# A nanobody against nitrogen regulatory protein P-II

The target is nitrogen regulatory protein P-II from Portibacter lacus.

Target sequence: MLFKANVGITNGEKKNDCDGIRSFIIVTSLQCQINSKHFYKVNKTKLMKKIEAIIRSSKFDDVKDALAAIHVDFFTFMEVKGFGKQKGEQVVYRGAVYDVGYIARMKLDIYSKDDDCEEIVNIIMDSAKTGEIGDGKVIVTDISEMWSVRLGTKNESAL

Starting nanobody, numbered sequentially rather than by an antibody scheme: QVQLQESGGGLVQAGSSLRLACAATGSNFSEYSMGWYRQAPGKQRGMVAIIRSNGNTFYADSVKGRFTISRDNAKNTVYLQMNSLKPEDTATYYCHAVRRLSDDFFIDLDKYWGQGTQVTVSS

Predicted complex (target, then binder):
Amino acid sequence: MLFKANVGITNGEKKNDCDGIRSFIIVTSLQCQINSKHFYKVNKTKLMKKIEAIIRSSKFDDVKDALAAIHVDFFTFMEVKGFGKQKGEQVVYRGAVYDVGYIARMKLDIYSKDDDCEEIVNIIMDSAKTGEIGDGKVIVTDISEMWSVRLGTKNESAL
Amino acid sequence: QVQLQESGGGLVQAGSSLRLACAATGSNFSEYSMGWYRQAPGKQRGMVAIIRSNGNTFYADSVKGRFTISRDNAKNTVYLQMNSLKPEDTATYYCHAVRRLSDDFFIDLDKYWGQGTQVTVSS
Repeated sequence: MLFKANVGITNGEKKNDCDGIRSFIIVTSLQCQINSKHFYKVNKTKLMKKIEAIIRSSKFDDVKDALAAIHVDFFTFMEVKGFGKQKGEQVVYRGAVYDVGYIARMKLDIYSKDDDCEEIVNIIMDSAKTGEIGDGKVIVTDISEMWSVRLGTKNESAL
Repeated sequence: QVQLQESGGGLVQAGSSLRLACAATGSNFSEYSMGWYRQAPGKQRGMVAIIRSNGNTFYADSVKGRFTISRDNAKNTVYLQMNSLKPEDTATYYCHAVRRLSDDFFIDLDKYWGQGTQVTVSS
């Protein structure tokens, strides 16, 4: 845990003189310690991401088109069914109304670099939203390894 | 490497028009989708308009019918014609270029941003 000297500054913007080299030696050694730790954390955290989106099937084309606008146009998808507590769902089949115990949805799996992940998630969220219960979820998972079947290499070398 | 330079921002009155331009330097302009994003103070940066390399366009709902994106691949330039401007259009407008580097299921984007140009719409 980083120990902070409480110098009475509300959020610390005024003391940030590690960005001013001429002032660096005068300010304190405390700020240099903080910057060293932040440097190590940034270098360690860039993992590839798996983005799983479960969305209304009726929104799939909207999501697909929005993603394609930014060249996110190569991913996998599947129809899925959810089982649970959404009562009152009805299906019309050949003119008859039926209650079903499941909900049909579309699941998209998108794999990306860490730097692209937030933009992809935001586009999915914006294009899939109706505002009603059952809009779905987007789940982001770190990828520990990805291997190229063709090349036999992993992670960045598999790209 | 691509560098993007916006121009055409300024202060205008509501109902006016303004045309933004973004000049790209570097290689392969025709391979990129070009776009305009905007960010007002205290808000997230949001998509305004995108034009793909094939000419297809995509617009945010809030600007449909008022804004038109176009591109001139010979001049490596993308434009945003903004008509019927409203005070809520006030923002810093950023030019954006994106293409996909990978041709498989892994998304690897080659992205660039301009420095931004201020558009202020007074009532």

All structures and effects on binding described here are inferred by computation, not observed in experiments.

## CDR3, CDR1 and the target's Ala69 helix

Round 1 makes F106V and D108S in the binder's CDR3, and predicted affinity is higher. Val106 keeps the contacts that Phe106 had with the target's Met48, Tyr111, Ser112, Met146 and Leu159, losing Lys113, so a small hydrophobic side chain seems sufficient here. Asp108 formed a salt bridge with target Lys113 but also lay near the negative Asp116, whereas Ser108 only grazes them. Relief of that repulsion may outweigh the lost bridge, though neither substitution is tested alone. This variant becomes the template, the best design so far, on which further substitutions are made.

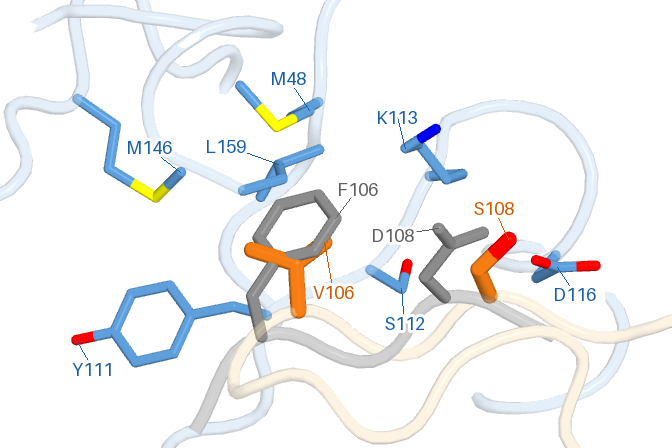
F106V and D108S near target Met48, Tyr111, Lys113, Asp116, Met146 and Leu159, with old side chains gray, new ones orange and target residues blue. Throughout, dashed lines are the polar contacts of just the one model drawn; only those that persist from model to model count as bonds in the text.

Round 2 combines S33F in CDR1 with R99P, D104N and L109N in CDR3, and is far inferior by the score. The variant cannot be placed reliably on the target. In the template, Ser33 hydrogen-bonds to target His71 and the Ala69 backbone, which a phenylalanine side chain cannot do, and Leu109 rests against His71 and Asp116. Proline could also distort CDR3, so several causes are possible.

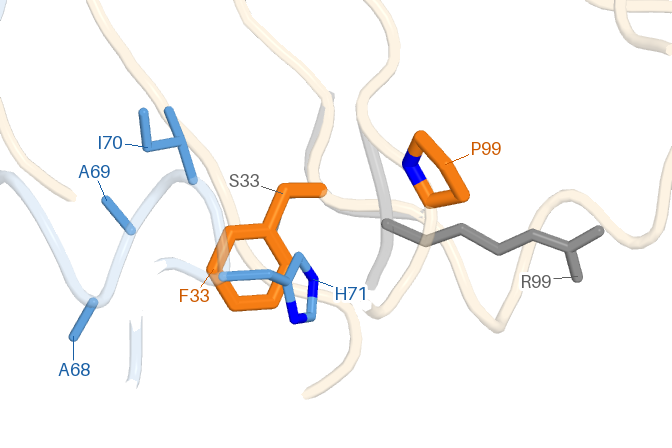
S33F and R99P, overlaid on the template's pose, beside target Ala68, Ala69, Ile70 and His71.

In round 3, the CDR2 substitution F58V is computed to be favorable. Phe58 lay against Asp65 and Ala69 on a target helix, while Val58 meets Ala66 and Ala69. Alanines leave a helix face shallow and nonpolar, and a compact side chain plausibly fits it more closely than a ring. Nearby, the binder's Arg52 trades a hydrogen bond to the target's Ala68 backbone for packing against that residue. Val58 joins the template.

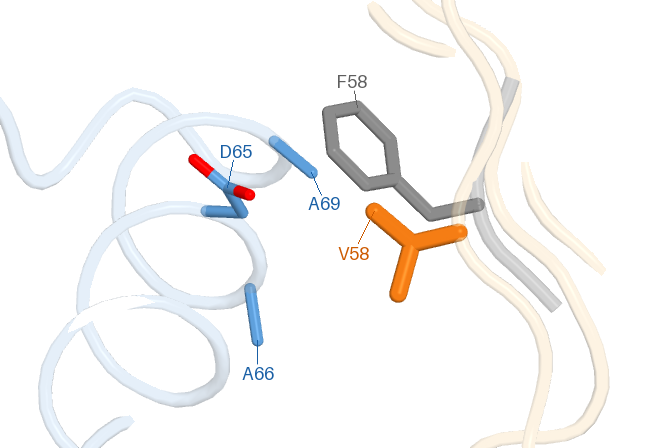
F58V with target Asp65, Ala66 and Ala69.

## The CDR3 strand and its neighboring loops

Round 4 tries I107Q in CDR3, and predicted affinity is much lower. Ile107 pairs its backbone with target Tyr111 and Lys113, as strands do in a sheet, and sets its side chain among Val72, Tyr111, Ser112 and Ile120. Gln107 keeps all this and adds a hydrogen bond to the target's Phe74 backbone. The likely cost is burying a polar amide in a largely hydrophobic site. The binder's Phe105 also loses touch with target Phe74, and Leu109 with His71.

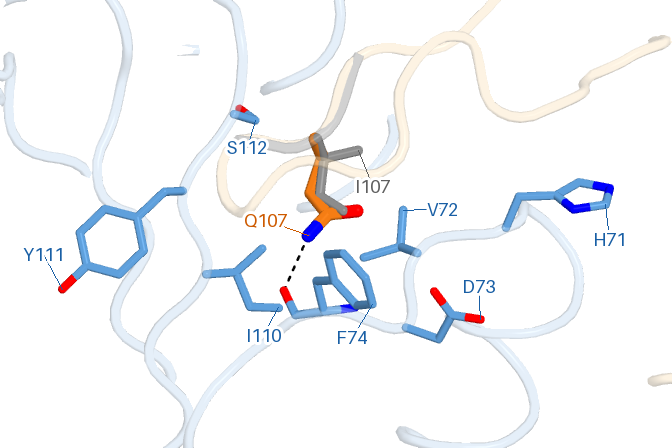
I107Q among target Val72, Asp73, Phe74, Tyr111 and Ser112.

Round 5 pairs E31T in CDR1 with V98Q in CDR3, and the result is computed to be strongly unfavorable. No dependable binding geometry emerges. Glu31 only brushed target His71, but Val98 sat against Ile70 and made a backbone hydrogen bond with His71. Replacing that nonpolar valine with a longer, polar residue is the more likely cause, although the pair is not separated.

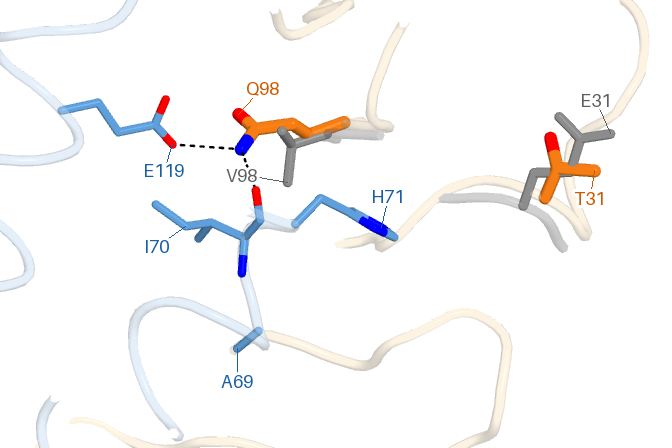
V98Q and E31T near target Ala69, Ile70, His71 and Glu119.

Round 6 introduces S53P in CDR2 and S102D, D103P and D104S in CDR3, giving a design that is superior by the score. Pro53 now leans on target His71, where Ser53 had no lasting contact. Positions 102 and 103 stay clear of the target, and Ser104 gives up the contact Asp104 had with Leu159. The binder's framework Met47 gains a backbone hydrogen bond to target Asp126. The added packing may help, as may stiffening of the loops by proline, but the credit cannot be divided. All four substitutions are carried forward.

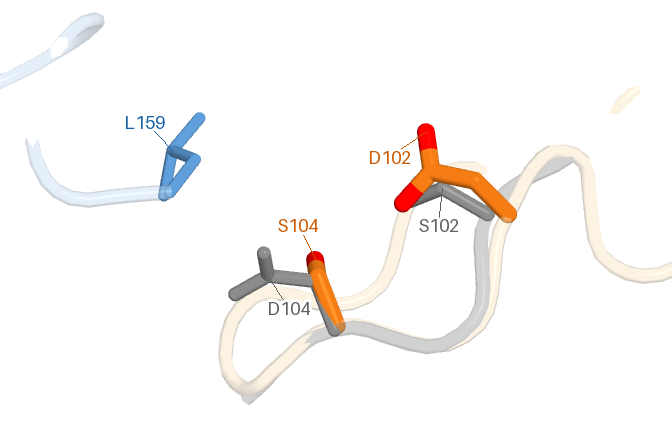
D104S and S102D, with target Leu159.

For round 7, which changes CDR3 by F105Y, V106F, I107M and L109F, predicted affinity falls sharply. The model finds no trustworthy complex. All four original residues contact the target, including Phe105, which lies against Phe74, Tyr111 and Met146. The replacements are larger or longer and may together overcrowd this stretch. Phe106 was accommodated in the starting design, so it is unlikely to be the whole explanation.

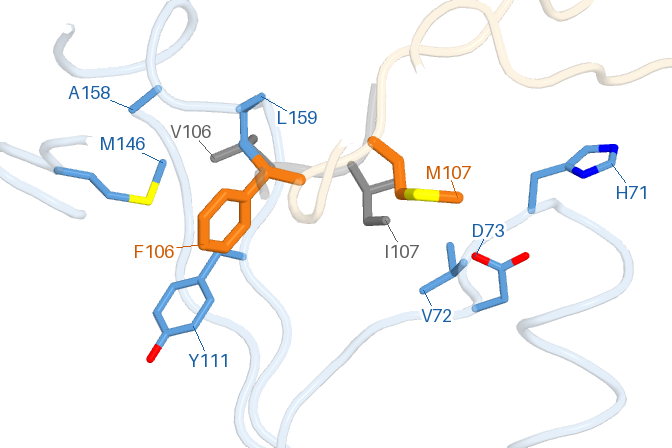
I107M and V106F near target Val72, Tyr111, Met146 and Leu159.

## Around the target's Ala69, His71 and Phe74

Round 8, M34L in CDR1 with R52K in CDR2, is about level with the template by the score. Neither residue at position 34 engages the target. Lys52 retains the positive charge and the contact with target Ala69, and drops the one with Ala68. The template stays as it is.

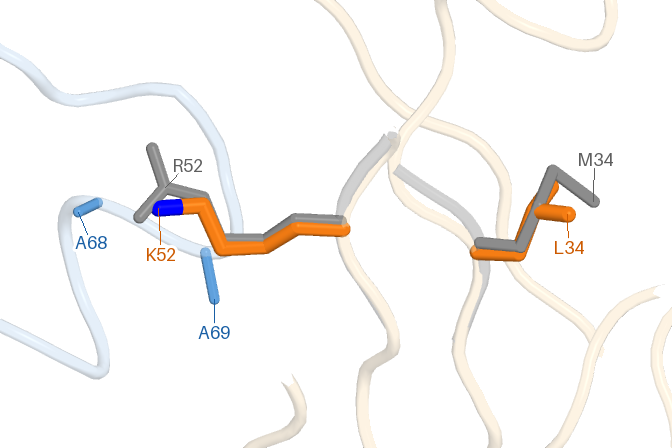
R52K and M34L, with target Ala68 and Ala69.

Round 9 makes S33T, V58Y, R100Y and L109I across the three CDRs and is far inferior by the score. Its position on the target is unresolved. Tyr100 cannot form the salt bridge that Arg100 makes with target Asp73, and Tyr58 returns a ring to the place where valine did better than phenylalanine. Branching near the backbone in Thr33 and Ile109 could also disturb the fit around target His71. Any of these may contribute.

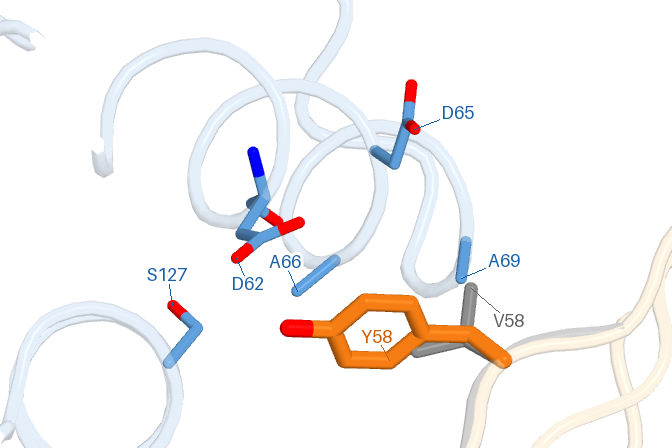
V58Y, overlaid on the template's pose, beside target Asp65, Ala66 and Ala69.

Round 10 tests R52K alone, and predicted affinity is essentially unchanged. The lysine again touches target Ala69 but not Ala68, while the binder's Ser33 picks up a backbone hydrogen bond with His71. Arginine's guanidinium group therefore seems dispensable here, though the template keeps Arg52.

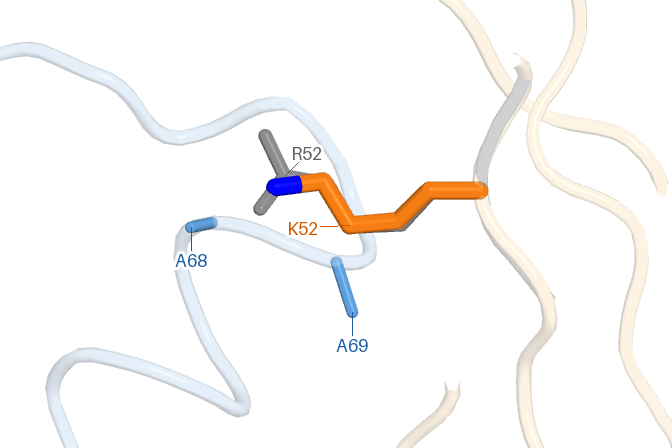
R52K beside target Ala68 and Ala69.

Round 11 brings E31L in CDR1 together with R99Y, F105L and I107T in CDR3, and is computed to be highly unfavorable. Positions 31 and 99 remain at the fringe of target His71. Leu105 holds on to Tyr111 but no longer reaches Phe74 or Met146. Thr107 preserves the backbone pairing, yet its smaller, polar side chain loses Val72 and Tyr111. Thinner hydrophobic packing probably explains much of the decline, and the binder's Met47 also loses its bond to target Asp126.

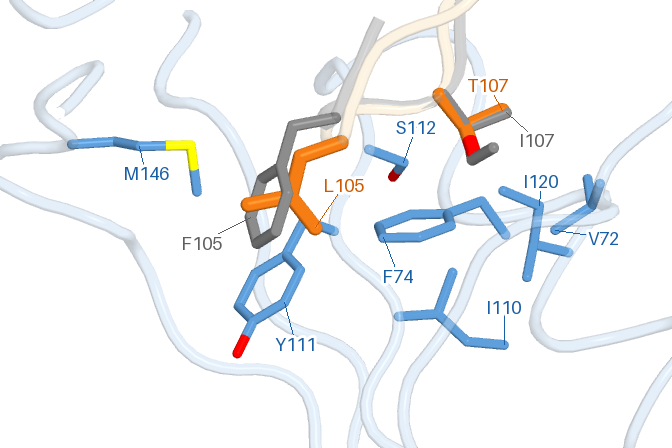
I107T and F105L among target Val72, Phe74, Tyr111, Ile120 and Met146.

## Binder positions 34, 56 and 110

In round 12, M34L with the CDR3 substitution D110E is computed to be neutral. Neither position has a persistent target contact before or after, and both replacements conserve the chemistry, hydrophobic at 34 and acidic at 110. Neither is kept.

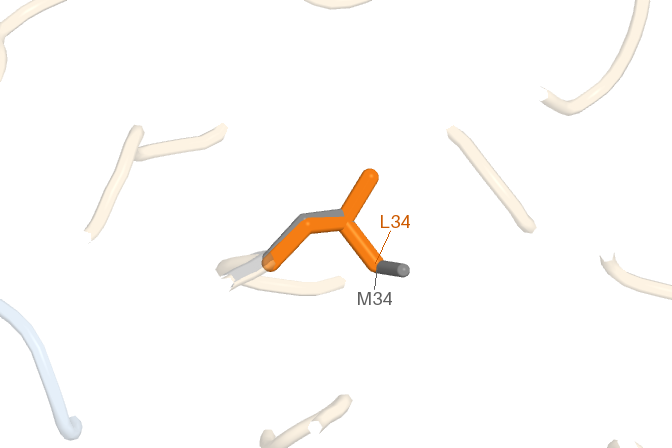
M34L, with no target residue close enough to draw.

Round 13 couples M34L with N56G in CDR2, and predicted affinity stays about the same. Both positions remain out of contact with the target. The binder's Ser33 gains a backbone hydrogen bond with target His71, without evident benefit, and the template is retained.

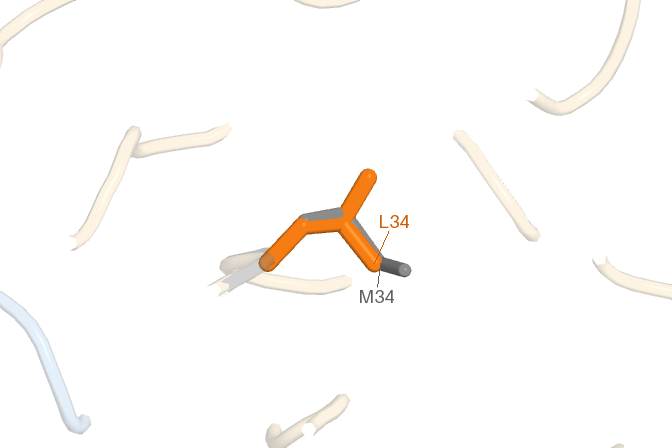
M34L, without any target residue in drawing range.

N56G on its own, in round 14, is comparable to the template by the score and is not adopted. Removing a side chain that does not engage the target seems to cost little, even though the binder's Arg100 slips off target His71.

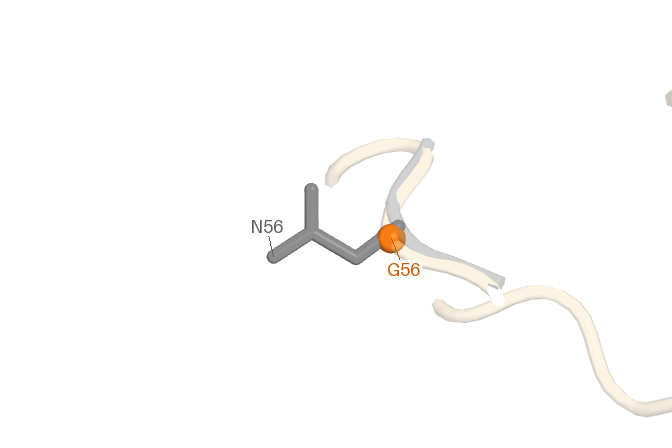
N56G, with no target residue near enough to show.

## CDR3 along the target's strand and Glu119 helix

Round 15 applies R99K and I107Y in CDR3, and predicted affinity is lower. Lys99 makes fuller contact with target His71 than Arg99 did. Tyr107 keeps the strand pairing, reaches Ile110 and hydrogen-bonds to the backbone of Asp73 and Phe74, but loses its packing with Tyr111 and Ile120. The binder's Lys111 also loses its salt bridge to target Glu119. As with glutamine, new hydrogen bonds at 107 do not appear to make up for isoleucine's nonpolar fit, although Lys99 could share responsibility.

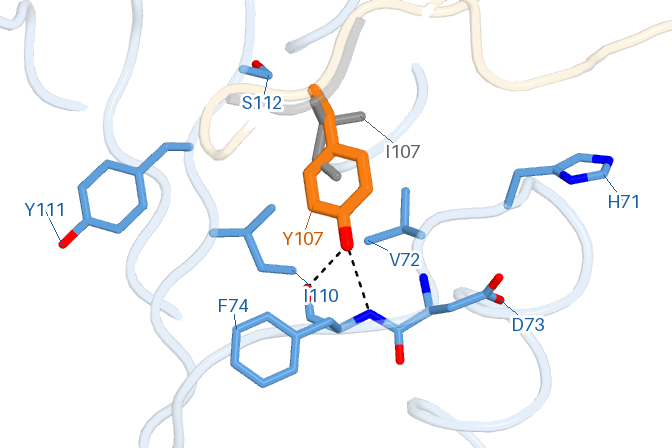
I107Y among target Val72, Asp73, Phe74, Ile110, Tyr111 and Ser112.

Round 16 makes the CDR3 substitution L109R, which is inferior by the score. Arg109 retains leucine's contacts with target His71 and Asp116, and adds salt bridges to Asp116 and Glu119 and a hydrogen bond to the Ile70 backbone. Meanwhile the binder's Lys111 loses Glu119 and pairs with Asp115. The arginine may be competing for acidic partners that were already served, while paying to shed water where leucine paid little.

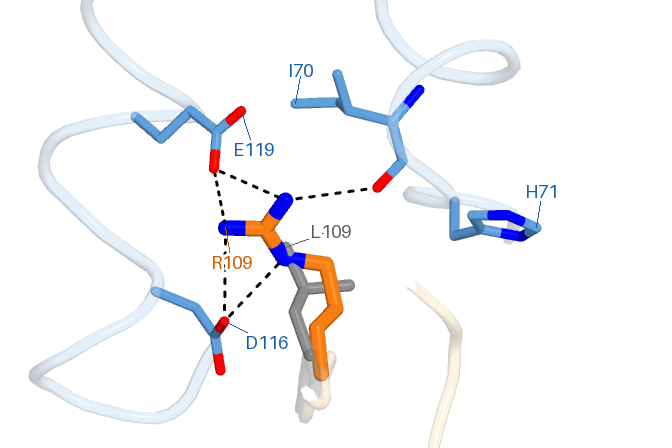
L109R beside target Ile70, His71, Asp116 and Glu119.

In round 17, P53S and V58S in CDR2 with R99L and V106F in CDR3 lower predicted affinity greatly. No convincing arrangement of the two chains is found. Ser53 and Phe106 reverse substitutions from favorable rounds, and Ser58 offers a small polar group to the target's alanine patch. Arg99 had only a marginal contact to lose. Weakening several nonpolar contacts at once is a plausible cause, but none is isolated.

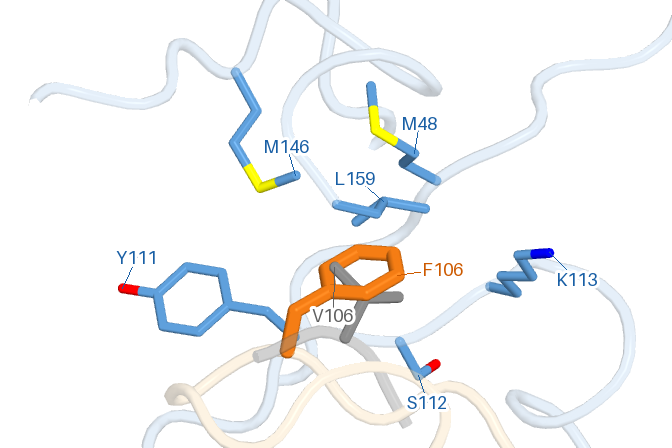
V106F near target Met48, Tyr111, Ser112, Lys113, Met146 and Leu159.

## What this target wants from a binder

The best design is the template from round 6, carrying S53P, F58V, S102D, D103P, D104S, F106V and D108S. It is far superior to the starting nanobody by the score, and its interface is predicted with confidence.

Final sequence: QVQLQESGGGLVQAGSSLRLACAATGSNFSEYSMGWYRQAPGKQRGMVAIIRPNGNTVYADSVKGRFTISRDNAKNTVYLQMNSLKPEDTATYYCHAVRRLDPSFVISLDKYWGQGTQVTVSS

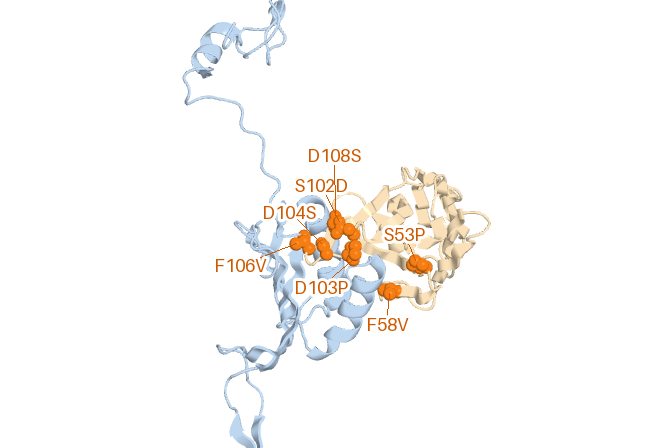
The final complex, with the target pale blue, the binder pale orange and side chains that differ from the start as orange spheres.

The predictions favor a CDR3 that pairs its backbone with target Tyr111 and Lys113 and presents well-sized hydrophobic side chains. Ile107 is the clearest case, as every variant replacing it fares worse. Beside it, Phe105 covers target Phe74 and Met146, Val106 meets Met48 and Leu159, and Leu109 lies against His71 and Asp116. Neutral serine at 108 is part of a favorable pair that removes a negative charge near Asp116.

Around the target's Ala69 helix and His71, the predictions favor compact residues. Val58 is supported by a single substitution, while the evidence for Ser33, Pro53 and Val98 comes only from combined changes. The modelled polar anchors are binder Arg100 with target Asp73, Lys111 with Asp116 and Glu119, Asp61 with Lys59, and Tyr37 and His96 with Glu119. Binder positions 34, 52, 56 and 110 tolerate the replacements tried.

The predictions argue against polar or bulky side chains at 107, arginine at 109, a ring at 58, and changing several contacting residues of the CDR3 strand together. On this surface, extra hydrogen bonds and salt bridges are not computed to repay the loss of a good nonpolar fit.